# A nanobody against a DUF2846 protein from Paraburkholderia

The site on this DUF2846 domain-containing protein poses a mixed chemical problem. Acidic side chains lie close to arginines, so a charge that attracts one neighbour may repel another, while exposed aromatic rings offer nonpolar surface to cover. All structures and outcomes here are computed, and no experiment supports the verdicts on binding.

Target: MAVATISVAACGATPAERVPFRAVPAERIVKAGYTEPGGGKIAVDVRRERTDNVVVRFRDVLVYVDGERVTDLMNGEYVVFFLSPGVHRLAVSTQFDPVRELQFLVTADPRYTNRASVTFKPDHRVELRRVAQ

Starting nanobody: QVQLVESGGGLVQAGGSLRLSCAASGSISNYYMLGWYRQAPGKQRELVAAIILKTIIYYADSVKGRFTISRDNAKNTVYLQMNSLKPGDTAVYYCNLLFRTPKYRIEYWGQGTQVTVSS

A model of the two together, with the target as the first chain:
Amino acid sequence: MAVATISVAACGATPAERVPFRAVPAERIVKAGYTEPGGGKIAVDVRRERTDNVVVRFRDVLVYVDGERVTDLMNGEYVVFFLSPGVHRLAVSTQFDPVRELQFLVTADPRYTNRASVTFKPDHRVELRRVAQ
Amino acid sequence: QVQLVESGGGLVQAGGSLRLSCAASGSISNYYMLGWYRQAPGKQRELVAAIILKTIIYYADSVKGRFTISRDNAKNTVYLQMNSLKPGDTAVYYCNLLFRTPKYRIEYWGQGTQVTVSS
């Protein structure tokens, strides 16, 4: 996260859409070993997209790596995991959704982005998807 | 540590009413979510009713119009008024409090109270 650009417009409508994502604070990382760099590990960015939909924006999104709950994401937050190359299981749940799992290849191959996005579908179910480069 | 004790469960005939209480050992006034879950044998636990951010009220579709969640901050107690009970409401009911700030997330559960609705 290099630059947070904040433009204050007279109308106030446009700059709010560009608020940077916020990192999950260390205090909400509940399992050690997943957020520490080094050892050939690759950064994997998982982020919860901002929404103003009051039905879903306050839901409790729990985040799992390889079957372990590591953290949670509030509206507009992200977490960076450092994971070994290879296939991992990334997953999320909410109070309303059972665990939704994504098989996620973590790779140094520059053709792929190691990023996943958490969104809510029109039926308000949680969704976890790999972001295309 | 906050302790939660549910009470008010029992056996009731279909069409009857019960009021569940969840007494907390500390203040409930600043919790992100106050909730009631239930779990029937062989089924996954489900959220039945919740108060989120003091003002947002949620009910599962299966209980809308029949159940009412409320709280009494002075008594540190969360209630679930259950009217027009049906056999399908038979389950163990659990109180859940979620404390959340930007920095912390802490969740507390009671041990549950059985509700059995006979036909």

Numbering runs sequentially along each chain and follows no antibody scheme. Every swap is made in the binder, and each mutant is built on and compared with the incumbent, the best design so far.

## The CDR loops across the site

The first mutant combines Tyr32→Trp and Arg100→Asn, and is a far poorer predicted binder. In the starting design, Tyr32 of CDR1 lies against target Phe58 and hydrogen-bonds to its backbone. Arg100 of CDR3 forms salt bridges with target Asp60 and Asp72 and rests on Met74. The mutant cannot be placed reliably, and either the bulkier ring or the lost charge could be responsible.

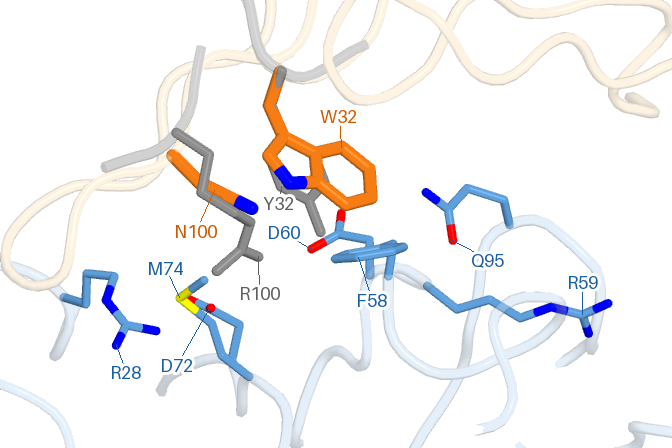
Tyr32→Trp and Arg100→Asn laid onto the earlier pose near target Phe58, Asp60 and Asp72, with old side chains gray, new ones orange and target residues blue. The close-ups each come from a single predicted structure, whose polar contacts are dashed; only those that persist from model to model count as bonds in the text.

With Leu53→Val and Tyr104→Arg, the modelled interface improves. In CDR2, the smaller valine keeps leucine's contact with target Phe58. In CDR3, Tyr104 lay against target Glu27, whereas arginine only grazes target Arg28, and the neighbouring binder Lys103 gains contact with target Pro25. These small changes do not clearly explain the gain or assign it to either swap. Both are carried forward in the new incumbent.

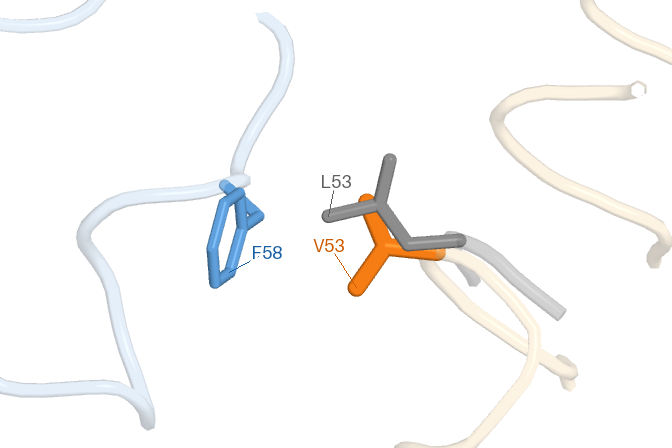
Leu53→Val beside target Phe58.

Arg105→Asn sharply reduces predicted binding. This CDR3 arginine pairs with target Asp60 and lies against Asp72, despite the nearby positive charge of target Arg69. Asparagine is short and neutral, and the model finds no dependable placement with it, suggesting that reaching the acids outweighs any repulsion.

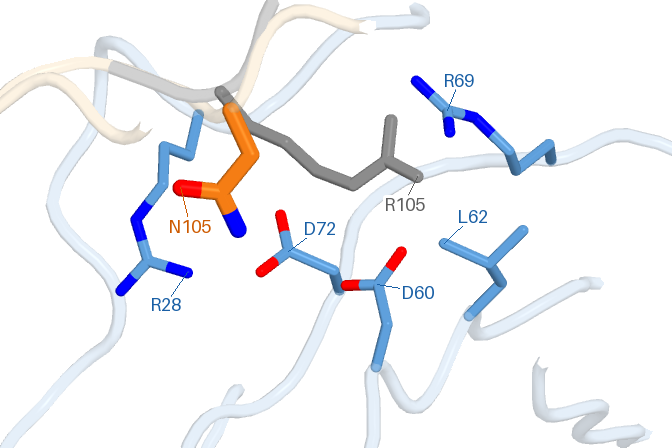
Arg105→Asn laid onto the earlier pose among target Asp60, Leu62, Arg69 and Asp72.

Pro102→Glu with Arg104→Tyr gives a much poorer predicted binder. The backbone of Pro102 hydrogen-bonded to target Arg28. The mutant docks differently, with Glu102 forming a salt bridge to target Arg57 and Tyr104 making no lasting contact. Proline may help hold CDR3 in shape, although this pair does not isolate its role.

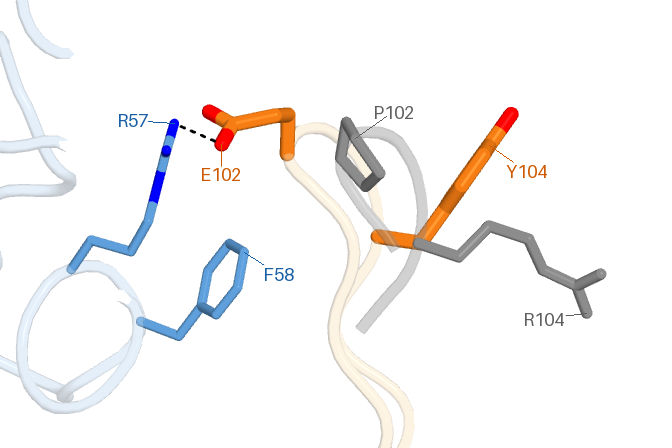
Pro102→Glu and Arg104→Tyr near target Arg57 and Phe58, with the old binder laid onto the new pose.

## CDR2 beside target Phe96, and the charges of CDR3

Tyr58→Ile leaves predicted binding about unchanged. Isoleucine takes over the CDR2 tyrosine's contact with target Phe96, so an aromatic ring seems dispensable here. Binder Leu47 and Ile52 gain contacts with target Gln95 and Phe58 respectively, while binder Glu107 comes near the similarly charged target Asp60. The incumbent stays.

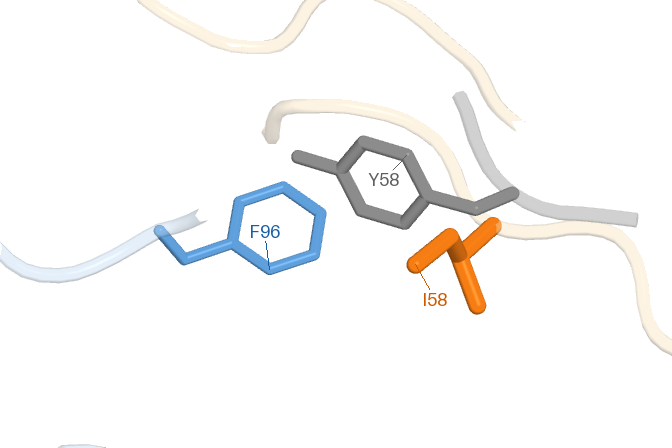
Tyr58→Ile beside target Phe96.

Under Lys103→Glu and Arg105→Lys, the modelled interface deteriorates severely. Lys103 lay along target Pro25 and Glu27, where a glutamate would put acid beside acid. Lysine at 105 keeps the charge but lacks the broad guanidinium group with which arginine met target Asp60. No convincing complex emerges, and either swap could be the cause.

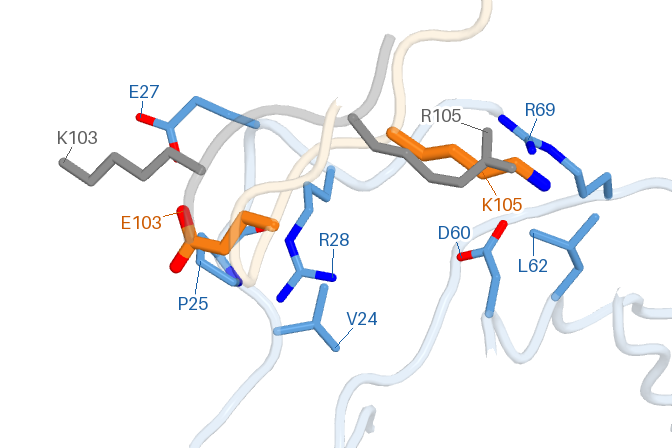
Lys103→Glu and Arg105→Lys laid onto the earlier pose near target Pro25, Glu27 and Asp60.

Tyr58→Gln makes a better predicted binder. Glutamine still touches target Phe96 and adds a hydrogen bond to the backbone of target Val55. Framework Leu47 also reaches target Gln95, but it did so with isoleucine at 58 for no net benefit. The hydrogen bond, which neither tyrosine nor isoleucine made, is therefore the likelier explanation. This mutant becomes the incumbent.

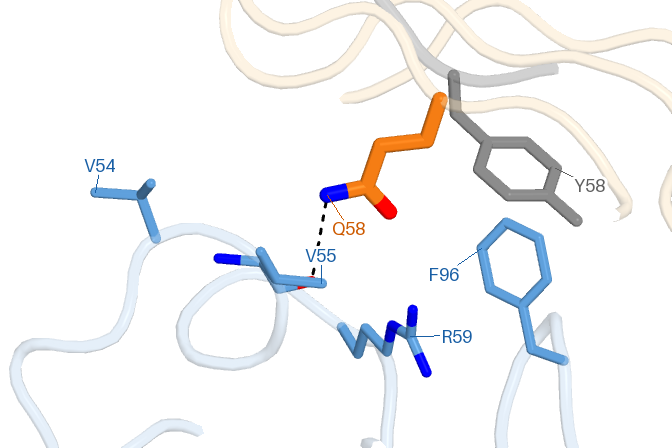
Tyr58→Gln among target Val54, Val55, Arg59 and Phe96.

## CDR3 and the acidic residues

Predicted binding falls steeply with Arg100→Glu. The swap puts a negative charge where arginine bridged target Asp60 and Asp72, and the binder's position becomes uncertain. Although target Arg28 is nearby and might welcome an acid, the aspartates appear to dictate what suits this spot.

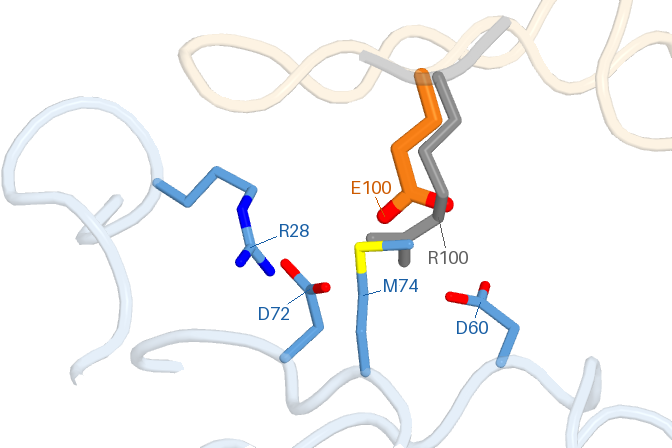
Arg100→Glu laid onto the earlier pose among target Arg28, Asp60, Asp72 and Met74.

Lys103→Gln plus Arg105→Tyr yields a far poorer predicted binder. In the incumbent, Lys103 forms a salt bridge with target Glu27, while Arg105 pairs with target Asp60 and lies against Leu62 and Asp72. The replacements can hydrogen-bond but carry no charge, which plausibly explains why the model cannot settle on an arrangement.

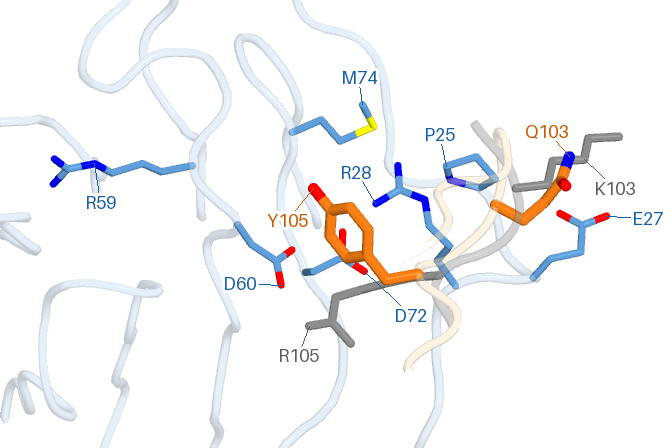
Lys103→Gln and Arg105→Tyr laid onto the earlier pose near target Glu27, Asp60 and Asp72.

Lys103→Arg and Arg105→Lys together also reduce predicted binding greatly, though both charges are preserved. Lys105 still pairs with target Asp60 but gives up Leu62 and Asp72, and Arg103 finds no stable partner. The binder shifts: its Tyr32 hydrogen bond moves from the backbone of target Phe58 to that of Val55, and its Val53 leaves Phe58. Side-chain shape seems to matter at one or both swapped positions.

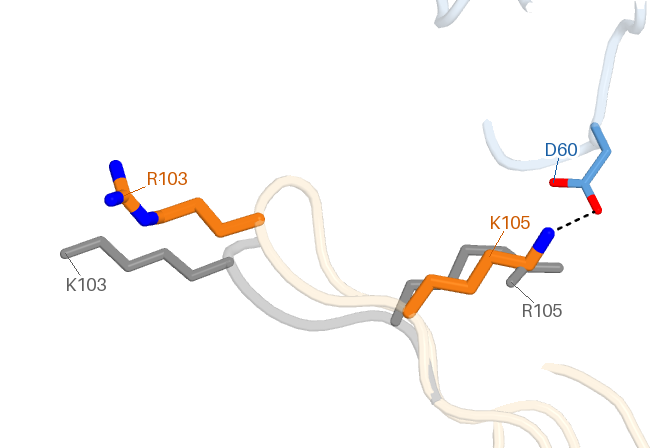
Lys103→Arg and Arg105→Lys with target Asp60, the old binder laid onto the new pose.

The modelled interface deteriorates badly with Arg100→Leu and Arg105→Tyr. Leucine could in principle cover target Met74, and tyrosine target Leu62, but neither can replace an arginine's salt bridge to target Asp60. No trustworthy placement is found, suggesting that nonpolar contact alone cannot hold this patch.

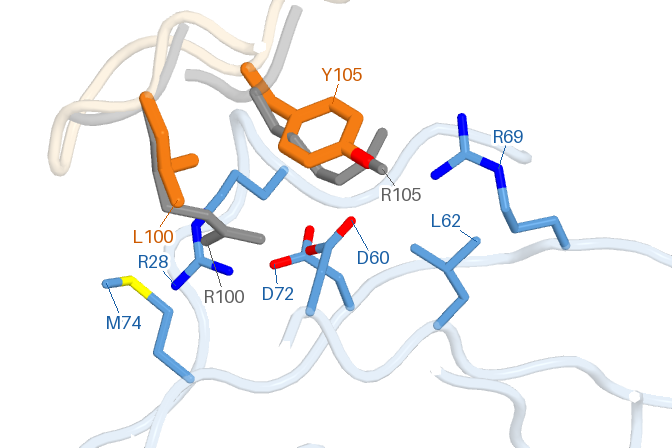
Arg100→Leu and Arg105→Tyr laid onto the earlier pose near target Asp60, Leu62, Asp72 and Met74.

## Around target Phe58, Glu27 and Asp60

Tyr32→Glu is a poorer predicted binder. Glutamate only brushes target Phe58 and loses tyrosine's hydrogen bond to its backbone. Binder Arg100 picks up a bond to that backbone, but drops its salt bridge with target Asp72, and binder Lys103 leaves target Pro25. The tyrosine ring may thus both cover the phenylalanine and help keep CDR3 in position.

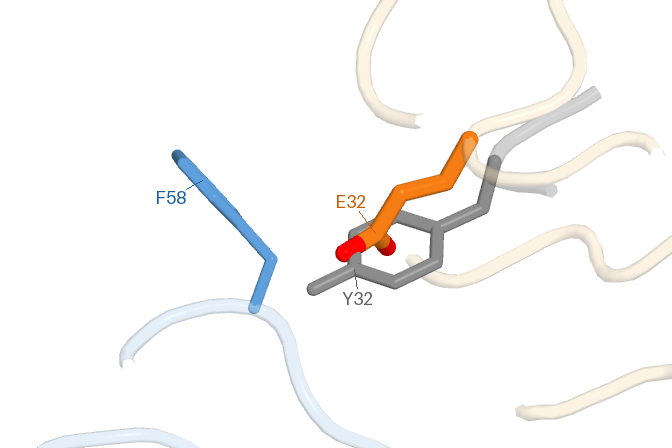
Tyr32→Glu beside target Phe58.

After Lys103→Ser, predicted binding is heavily reduced. Lysine stretched along target Pro25 to pair with Glu27, whereas the short, neutral serine holds no consistent contact and the nanobody docks differently. This single swap points to Lys103 as an anchor in its own right.

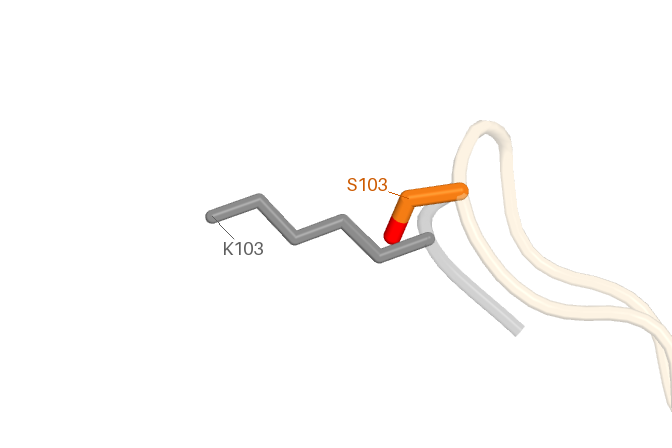
Lys103→Ser, with the old binder laid onto the new pose and no target residue close enough to draw.

Leu98→Arg makes the modelled interface deteriorate markedly. This CDR3 leucine rested against target Asp60, and arginine turns that contact into a salt bridge. However, binder Tyr32 now hydrogen-bonds to Asp60 too, abandoning both the side chain and the backbone of target Phe58. The incumbent's arginines already serve Asp60, so another probably adds little while disturbing the aromatic contact.

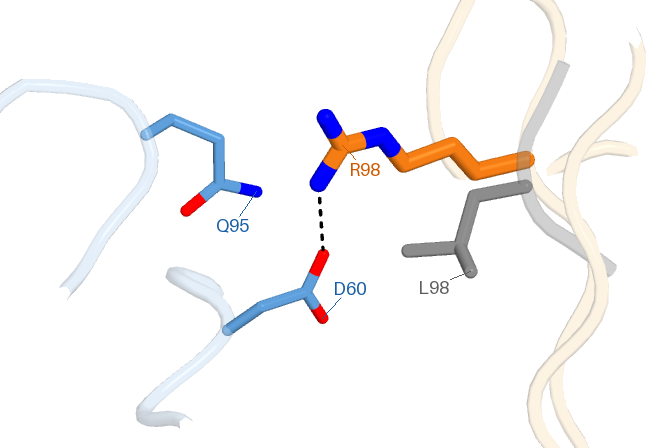
Leu98→Arg near target Asp60 and Gln95.

Leu98→Glu with Arg105→His produces a much poorer predicted binder, whose orientation is unresolved. Glutamate would bring a negative charge to where leucine touched target Asp60. Histidine, shorter than arginine and mostly neutral, is unlikely to preserve the salt bridge to that same aspartate. Both effects may contribute.

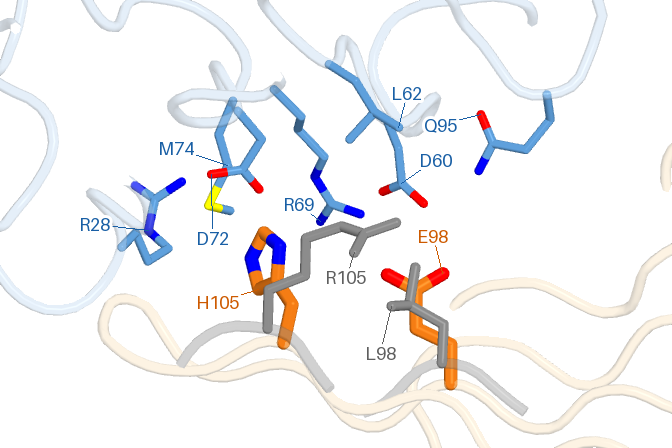
Leu98→Glu and Arg105→His near target Asp60, Leu62 and Asp72.

Predicted binding drops a long way with Leu98→Asn and Arg100→Trp. Asparagine replaces the nonpolar contact at target Asp60 with a polar group, and tryptophan puts a bulky neutral ring where arginine paired with target Asp60 and Asp72. The model offers no credible complex. That fits the other mutants lacking Arg100, but says little about asparagine itself.

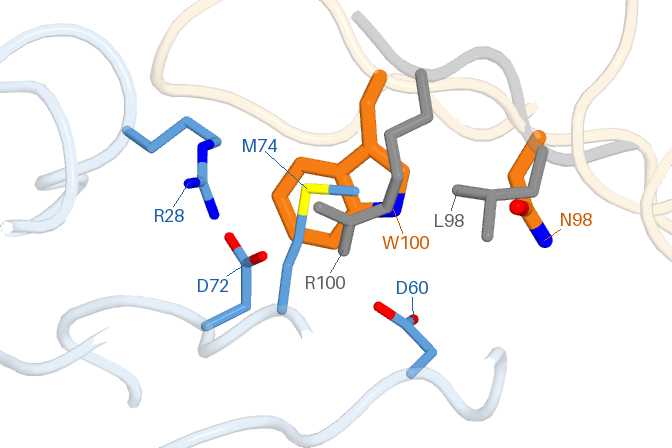
Leu98→Asn and Arg100→Trp laid onto the earlier pose near target Asp60, Asp72 and Met74.

With Tyr32→Gln and Gln58→Ala, predicted binding is reduced. Gln32 keeps the hydrogen bond to the backbone of target Phe58 but loses the ring's close fit against that residue. Ala58 still touches target Phe96 but cannot bond to the backbone of Val55. Each position keeps only part of its role, and their shares of the decline cannot be separated.

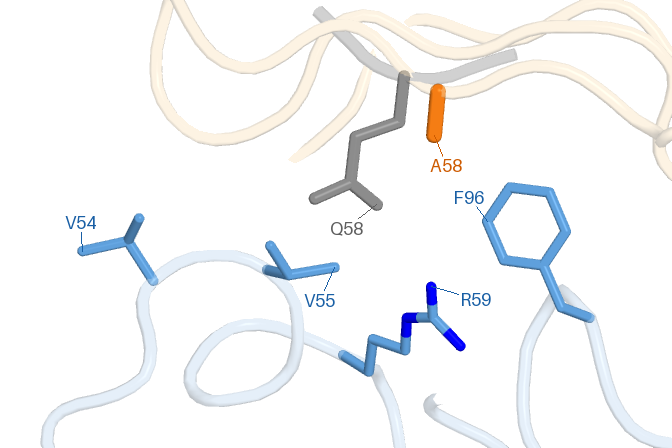
Gln58→Ala among target Val54, Val55, Arg59 and Phe96.

## What this target wants from a binder

The best design carries Leu53→Val, Tyr58→Gln and Tyr104→Arg. It is a far better predicted binder than the start, and its interface is modelled with confidence.

Final nanobody: QVQLVESGGGLVQAGGSLRLSCAASGSISNYYMLGWYRQAPGKQRELVAAIIVKTIIQYADSVKGRFTISRDNAKNTVYLQMNSLKPGDTAVYYCNLLFRTPKRRIEYWGQGTQVTVSS

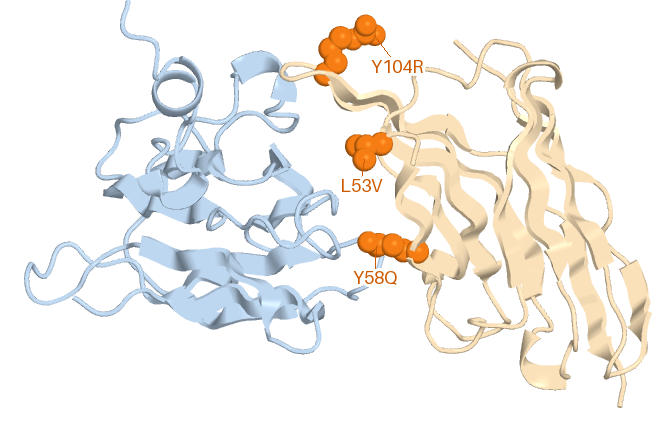
The final complex, with the target pale blue, the binder pale orange and side chains that differ from the start as orange spheres.

The predictions favor long, positively charged side chains in CDR3: Arg100 for target Asp60 and Asp72, Arg105 for target Asp60, and Lys103 for target Glu27. Leucine suits binder position 98, and Pro102 is worth keeping, though it was never changed alone.

Around target Phe58, the models favor a binder tyrosine at 32, which supplies both a ring and a backbone hydrogen bond, with nonpolar support from binder Ile52, Val53 and Ile56. Binder position 58 does best with glutamine, which touches target Phe96 while bonding to the Val55 backbone. Binder Met33 and Leu47 cover target Gln95.

The changes to avoid, on these predictions, are neutralizing or reversing the CDR3 charges at 100, 103 and 105, exchanging lysine and arginine at 103 and 105 together, and putting an acid at 32. Arginine at 98 is also disfavored, because its new salt bridge comes at the cost of contacts with target Phe58.